A glutamate in the first turn of a helix lay at the centre of a largely acidic site on the target, an RNA polymerase alpha subunit C-terminal domain-containing protein from a Planctomycetota bacterium. The binder was an antibody Fv. All structures and outcomes below were computational predictions, untested by experiment.

Target: MSSTQLDKFAAAAMQALLTDREWESEEELAREAYRIAQAMMTERLRQNELPDSGSIEVDILAEPLEVLELPLRINKKLRAIGVERVRDLTLTTESAVRKTGLGDESTAEIKEALHRHGLTLAKT

Starting design: VH: EVQLLESGGGLVQPGGSLRLSCAASGFTFSSYRMAWVRQAPGKGLEWVSLLRRYGGSPYYADSVKGRFTISRDNSKNTLFLQMNRLRVEDTAVYFCVRNNIETDFAMDLWGRGTLVTVSS VL: DIQMTQSPSTLSASVGDRVTMTCRASQTIDDLLAWYQQKPGKAPKLLIYQASTLQSGIPSRFSGSGSGTEFTLTISSLQPDDVATYYCQQDYSGYTFGLGTKVEIK

Modelled complex:
Amino acid sequence: MSSTQLDKFAAAAMQALLTDREWESEEELAREAYRIAQAMMTERLRQNELPDSGSIEVDILAEPLEVLELPLRINKKLRAIGVERVRDLTLTTESAVRKTGLGDESTAEIKEALHRHGLTLAKT
Amino acid sequence: EVQLLESGGGLVQPGGSLRLSCAASGFTFSSYRMAWVRQAPGKGLEWVSLLRRYGGSPYYADSVKGRFTISRDNSKNTLFLQMNRLRVEDTAVYFCVRNNIETDFAMDLWGRGTLVTVSS
Amino acid sequence: DIQMTQSPSTLSASVGDRVTMTCRASQTIDDLLAWYQQKPGKAPKLLIYQASTLQSGIPSRFSGSGSGTEFTLTISSLQPDDVATYYCQQDYSGYTFGLGTKVEIK
Repeated sequence: MSSTQLDKFAAAAMQALLTDREWESEEELAREAYRIAQAMMTERLRQNELPDSGSIEVDILAEPLEVLELPLRINKKLRAIGVERVRDLTLTTESAVRKTGLGDESTAEIKEALHRHGLTLAKT
Repeated sequence: EVQLLESGGGLVQPGGSLRLSCAASGFTFSSYRMAWVRQAPGKGLEWVSLLRRYGGSPYYADSVKGRFTISRDNSKNTLFLQMNRLRVEDTAVYFCVRNNIETDFAMDLWGRGTLVTVSS
Repeated sequence: DIQMTQSPSTLSASVGDRVTMTCRASQTIDDLLAWYQQKPGKAPKLLIYQASTLQSGIPSRFSGSGSGTEFTLTISSLQPDDVATYYCQQDYSGYTFGLGTKVEIK
């Protein structure tokens, strides 16, 4: 799946959210729109089974950071150091995370989000 | 409505114990980090303890480590602070606080506080 | 430990004045700073987080700025309702509060 498709779903979600209710911030609206877009991408994969093959399995390591449901600020800091997919994060050390300017509690949330999926930060 | 309500404060002698409770309502308690912040009479704010969402080790300020224990019961939407071996310098109003990841770990909801007085 | 130094300790101003107070960290904390307002006899209330983001429901006359080690809270036009003590707090490493700035009306 391309980032262009995700962005298209997010744009459609954003239009619907704007007509549905008022939002306190542009950041909150954008965050919700991309959460909806990611859910749509995941559900589309689940429903598009090929007639002559098994179901498509979601590989968490290939998913964008958004599936970890971390705050947008954390995701932004991680992207600034080239971490865009969950796999990239598993190859990132705690020291590298701290160097982005994320504090103790942001780092703890990242570790716990990975742990819920049986993953960890890199140990080196 | 969204609120936190502390109870269990009172007068206790040095070396004694108290257990503070904090009842939460109006939000999904189990989804939030919870903390205790205290304020000695006429003084500023001091962070006491933090309980993270997913079973990580609690955090304690050095001044209370080994004497205080933070815990929660998600089925009753209640946060606790067990305070043992109390000292006069533990005298303060104790605030239950919600620590919110979406406000960059700020304390976005505060209870009204409960007074603990440690005096001989 | 990261120390937070607030100044001035007490600030007196007239209604309508622009009021500025500062908070300095002993080391860089990026923008991981919050401001709290505490009125006498009340619990603190979150005003600003992430150095400059205004909390929902807080009047727009409050603003924050800064990053690294030096931060400011500004009240653009002081109101009687703003009489309070203001605390800064970092969460980069542990949680540390400043000692507060008490704001009074002349």

Residues are numbered sequentially along each chain, and binder residues are labelled heavy or light. In the starting design, the first running best, heavy R33, R52 and R53 formed salt bridges with the central glutamate, target E105, or its neighbour E109. Heavy D104 and light D31 paired with target R73.

## Candidate 1

Heavy D104->S, light D91->S and light Y92->R were far inferior to the start by the score. No reliable pose emerged. Serine could not reproduce the heavy D104 salt bridge to target R73, and light Y92 had rested against target G103, so either change may have mattered.

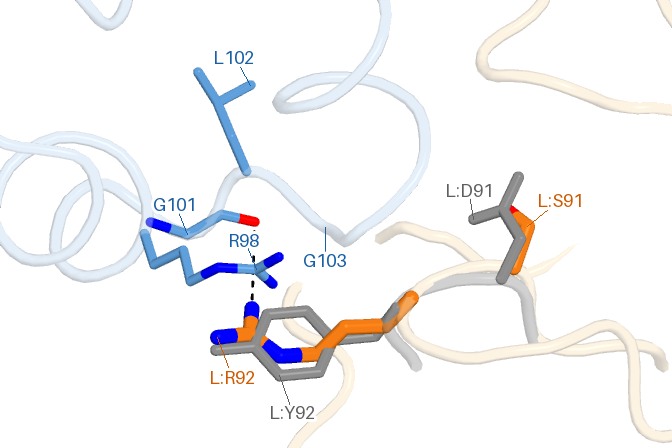
Light Y92->R and D91->S near target R98 and G103, with old side chains gray, new ones orange and target residues blue. These views use one predicted model apiece and draw its polar contacts as dashes; a bond that most other predictions lack is treated as absent in the text.

## Candidate 2

Combining heavy R33->G, Y54->I and D104->T gave a much inferior score. Binding geometry became uncertain. The substitutions removed charged partners for target E105, E109 and R73, along with a ring packed against target R116, plausibly stripping both sides of the site.

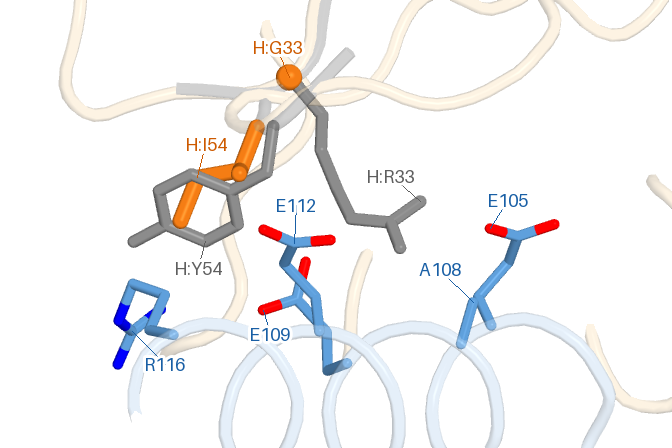
Heavy Y54->I and R33->G, overlaid on the earlier pose, near target E105, E109 and R116.

## Candidate 3

Heavy L50->I, F105->G and D108->F proved superior by the score and were carried forward. The pose shifted: heavy I50 packed against target E105, and heavy F108 reached target E24. Glycine gave up the heavy F105 contacts with target E105, S106 and E109, and heavy R33 lost its salt bridge to target E105.

In exchange, heavy E102 hydrogen-bonded to the backbone of target L72 and R73. Heavy D104 now bonded to the backbone from target G103 to S106, where a helix begins and exposed amides suit a carboxylate. Removing the phenyl ring may have let CDR-H3 settle there, although no substitution was tested alone.

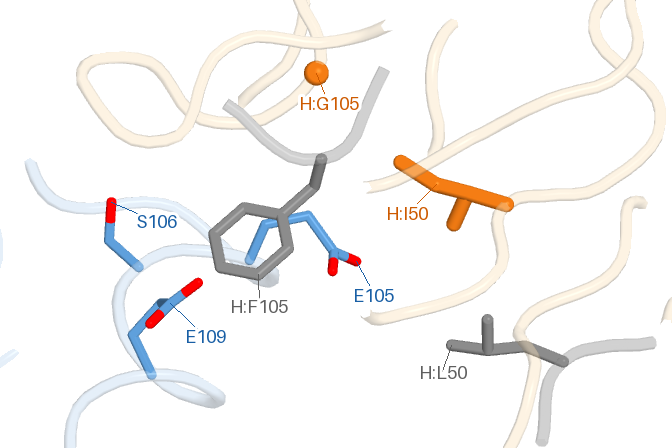
Heavy F105->G and L50->I near target E105, S106 and E109.

## Candidate 4

With heavy F27->D, heavy D104->T and light D30->I, the score was far inferior to the new running best. No placement was dependable. Heavy F27 had lacked a stable contact, and light D30 had leaned on target G101. Threonine at heavy 104 probably could not sustain the aspartate's salt bridge and backbone bonds.

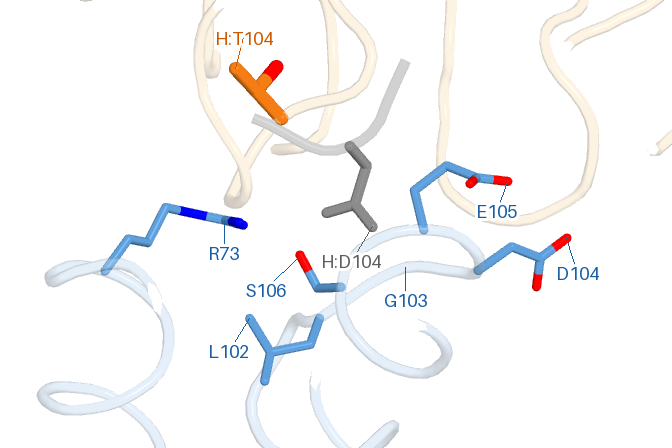
Heavy D104->T, overlaid on the earlier pose, near target R73 and G103 to S106.

## Candidate 5

Light Q50->F, S93->M and G94->P were markedly inferior by the score. Phenylalanine still packed against target R73, and methionine touched target D104 and bonded to it through backbone. However, light Y92 lost its backbone bond to target D104, and light Y95 stopped packing on target E105. The rigid proline may have distorted CDR-L3.

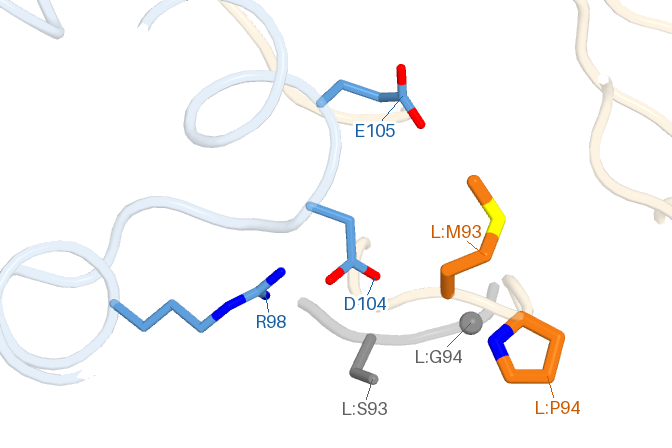
Light S93->M and G94->P near target R98, D104 and E105.

## Candidate 6

The score rated heavy Y32->S, I101->V and T103->E far inferior. Valine kept the contact with target P71, while the serine and glutamate found no lasting partners. The pose moved, separating heavy D104 from target G103 and heavy Y54 from target R116. The small local losses did not clearly explain this.

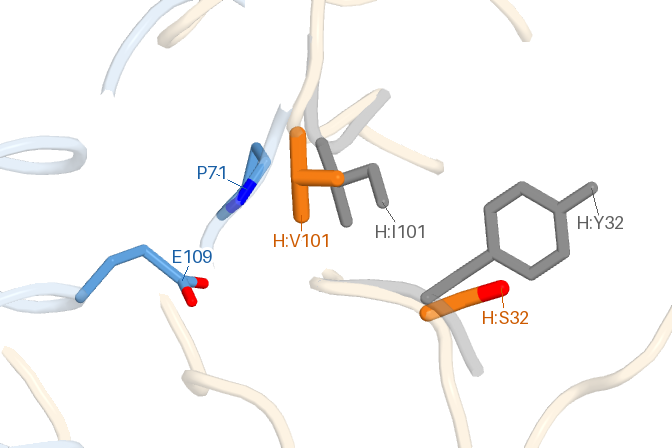
Heavy I101->V and Y32->S near target P71 and E109, with the old binder overlaid on the new pose.

## Candidate 7

Heavy R52->Y, Y59->N and T103->E left the candidate greatly inferior by the score. It could not be placed with confidence. Heavy Y59 and T103 had only grazed the target, whereas heavy R52 had paired with target E105 and packed on A108, making its lost charge a likely contributor.

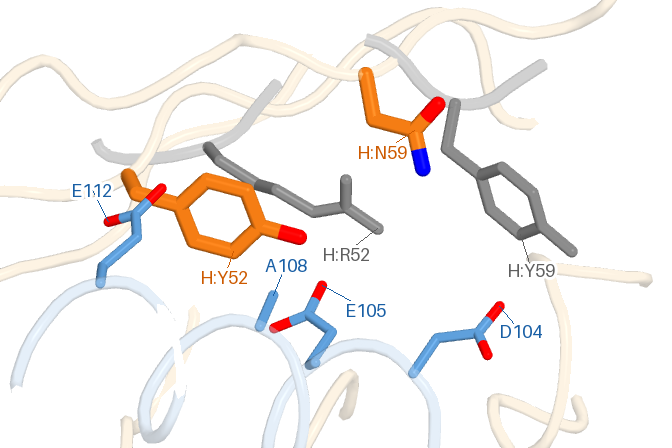
Heavy R52->Y and Y59->N near target D104, E105 and A108.

## Candidate 8

A far inferior score followed heavy F27->K, R52->S and E102->Y. The pose was unresolved. Serine removed the salt bridge to target E105, and tyrosine replaced a glutamate bonded to the backbone of target L72 and R73. Any relief of repulsion between that glutamate and target E32 apparently did not compensate.

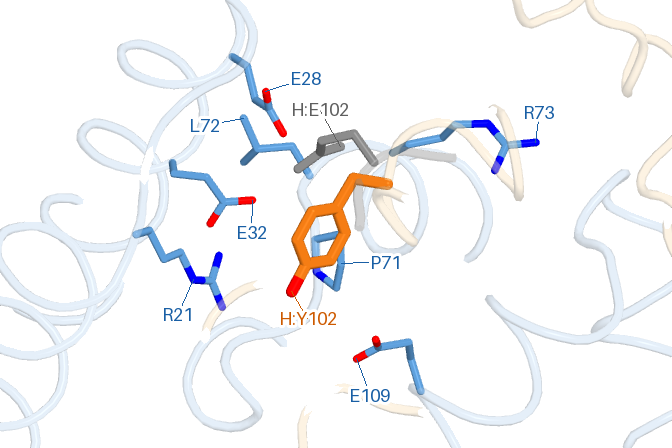
Heavy E102->Y, overlaid on the earlier pose, near target E32, P71, L72 and R73.

## Candidate 9

Heavy R53->Q, N100->H and I101->K were inferior by a wide margin on the score. The old residues had supplied, respectively, a salt bridge to target E109, a hydrogen bond to E28 and packing on P71. No replacement held a contact in the shifted pose, and heavy R33 also left target E109. Added positive charge at heavy 101 thus seemed no substitute for well-placed arginines.

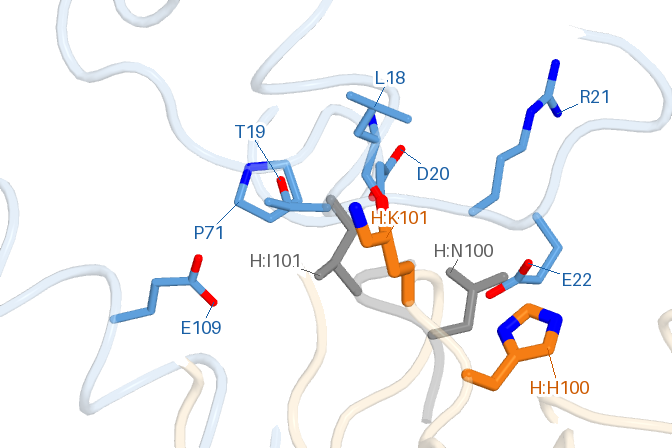
Heavy I101->K and N100->H near target R21, P71 and E109.

## Candidate 10

The candidate with heavy F27->V, light D31->S and light Y95->Q scored as far inferior. The first two positions had no persistent contact before or after. Light Y95 had both hydrogen-bonded to and packed against target E105, which glutamine only brushed. Nearby bonds from heavy D104 and light S93 also went, suggesting that the ring supported its neighbours.

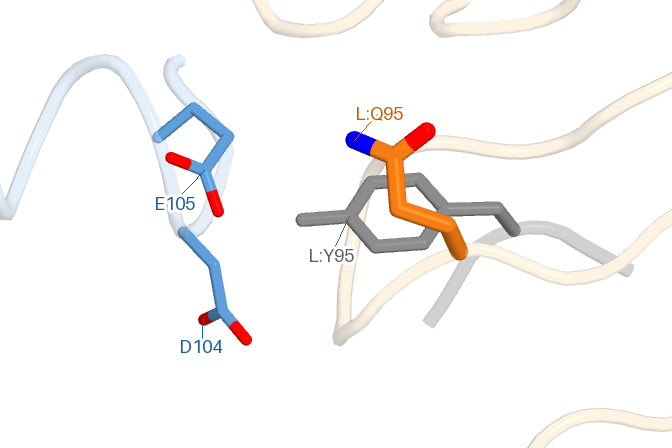
Light Y95->Q near target D104 and E105.

## Candidate 11

By the score, heavy N100->S, heavy D104->S and light Y92->D were much inferior. No convincing complex formed. The serines replaced a bond to target E28 and the network at the helix start, while aspartate removed a ring packed on target R98 and put negative charge near target D104.

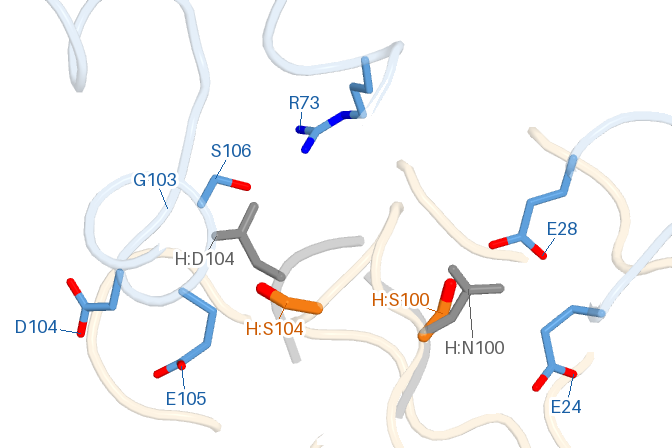
Heavy D104->S and N100->S, overlaid on the earlier pose, near target E28, R73 and S106.

## Candidate 12

Heavy R33->Y, heavy R53->N and light Y95->E produced a sharply inferior score. The binder's position was indeterminate. Both arginines facing target E109 were gone, and a carboxylate replaced the tyrosine beside target E105, probably turning attraction into repulsion.

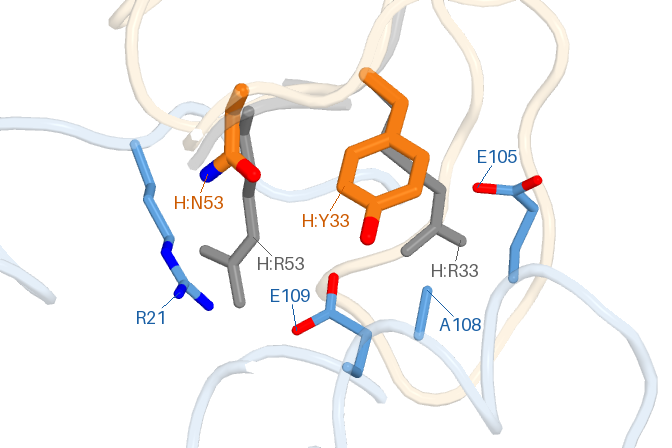
Heavy R33->Y and R53->N, overlaid on the earlier pose, near target E105 and E109.

## Candidate 13

Heavy N100->H, heavy I101->D and light Y92->N were far inferior by the score. Histidine lost the bond to target E28, and aspartate traded packing on target P71 for a salt bridge with target R31. Asparagine still bonded to target R98 and D104. Heavy R33 lost target E105 and E109, so the new salt bridge may have come at the expense of central contacts.

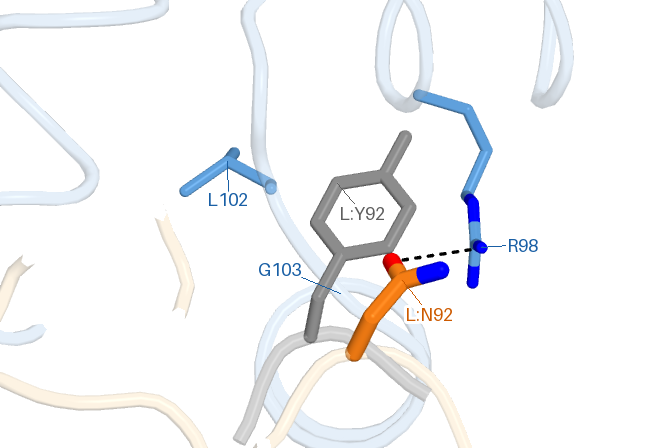
Light Y92->N near target R98, L102 and G103.

## Candidate 14

Introducing heavy D104->E, light S56->Y and light Y95->D made the score greatly inferior. No trustworthy pose resulted. Light S56 had been peripheral, near target E24. Glutamate kept the charge at heavy 104 but may have been too long for the backbone network, while aspartate at light 95 probably repelled target E105.

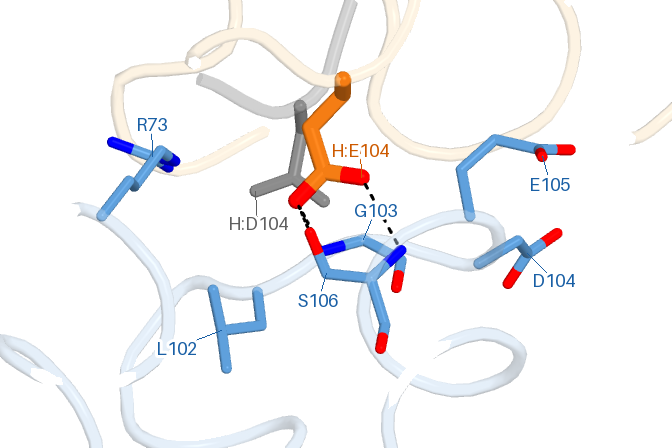
Heavy D104->E near target R73 and G103 to S106.

## Candidate 15

Heavy S31->D, I101->F and D104->S also scored as much inferior. None of the new residues engaged the target consistently, so the packing on target P71 and the heavy D104 network disappeared. Heavy E102 lost its backbone bonds too. A salt bridge from light D30 to target K77 appeared, but evidently could not offset the loosened CDR-H3.

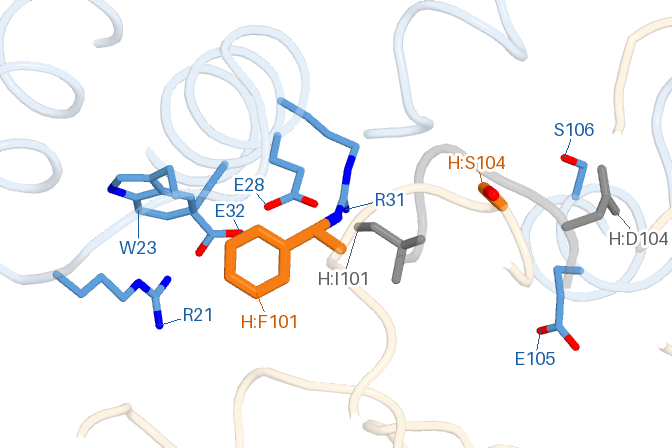
Heavy D104->S and I101->F near target E28, E105 and S106.

## Candidate 16

The score was far inferior for heavy S31->L, light L32->G and light D91->S. The pose became uncertain, although the original residues had only skimmed the target, heavy S31 at R21 and the light pair around G103. Those contacts did not explain the result; the residues may have supported loop shape.

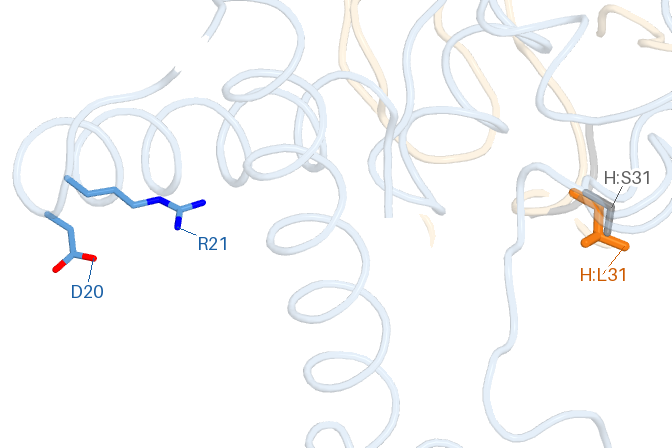
Heavy S31->L near target D20 and R21.

## Candidate 17

Heavy T28->Y, heavy L109->Y and light G94->K were superior by the score and were retained. Heavy Y28 packed on target R21 as threonine had, offering a broader face to the arginine. Heavy Y109 just reached target E24, and light K94, like the glycine, grazed target D104.

The clearer gains lay elsewhere: heavy R98 and N100 engaged target E24, and heavy Y59 packed on target D104, although light Y92 stopped packing on target R98. The benefit may therefore have been indirect and could not be assigned to one substitution.

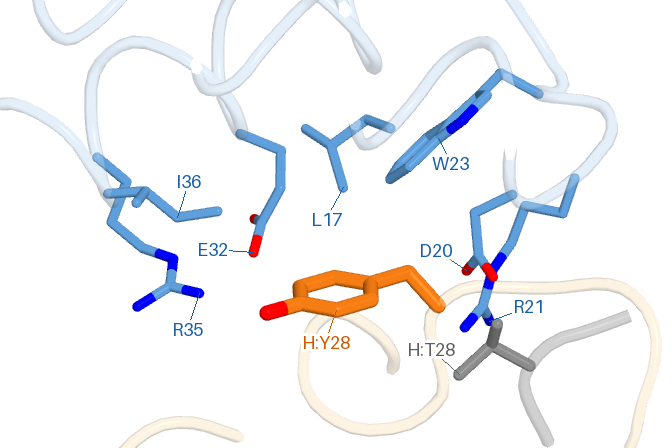
Heavy T28->Y near target D20, R21 and W23.

## The resulting design

Candidate 17 was the overall best, far superior to the start by the score and with a confidently predicted interface. It carried heavy T28->Y, L50->I, F105->G, D108->F and L109->Y, and light G94->K.

Final design: VH: EVQLLESGGGLVQPGGSLRLSCAASGFYFSSYRMAWVRQAPGKGLEWVSILRRYGGSPYYADSVKGRFTISRDNSKNTLFLQMNRLRVEDTAVYFCVRNNIETDGAMFYWGRGTLVTVSS VL: DIQMTQSPSTLSASVGDRVTMTCRASQTIDDLLAWYQQKPGKAPKLLIYQASTLQSGIPSRFSGSGSGTEFTLTISSLQPDDVATYYCQQDYSKYTFGLGTKVEIK

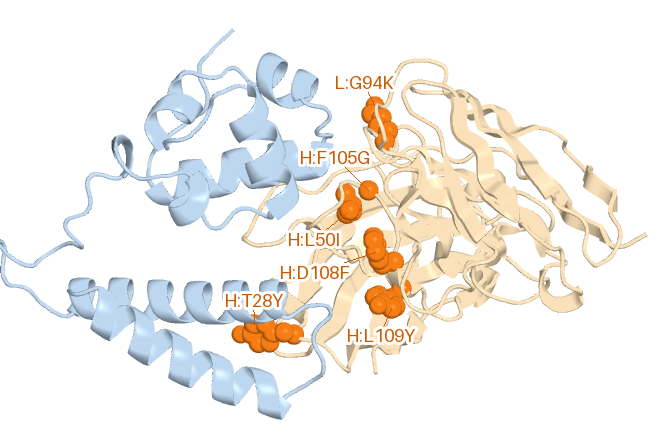
The final complex, with the target pale blue, the binder pale orange and side chains differing from the start as orange spheres.

The predictions favored aspartate at heavy 104, pairing with target R73 and bonding to the backbone from G103 to S106, with glycine beside it at heavy 105. They favored arginines at heavy 33, 52 and 53 against target E105 and E109, isoleucine at heavy 101 on target P71, and glutamate at heavy 102 against the target L72 and R73 backbone. Tyrosines at light 92 and 95 flanked the helix start, while heavy Y28, R98 and N100 extended the interface to target R21 and E24.

Because substitutions always came in groups, individual preferences remained inferences. The predictions argued against replacing heavy D104, even with glutamate, removing the three arginines, placing acids at light 95 beside target E105, or putting proline at light 94.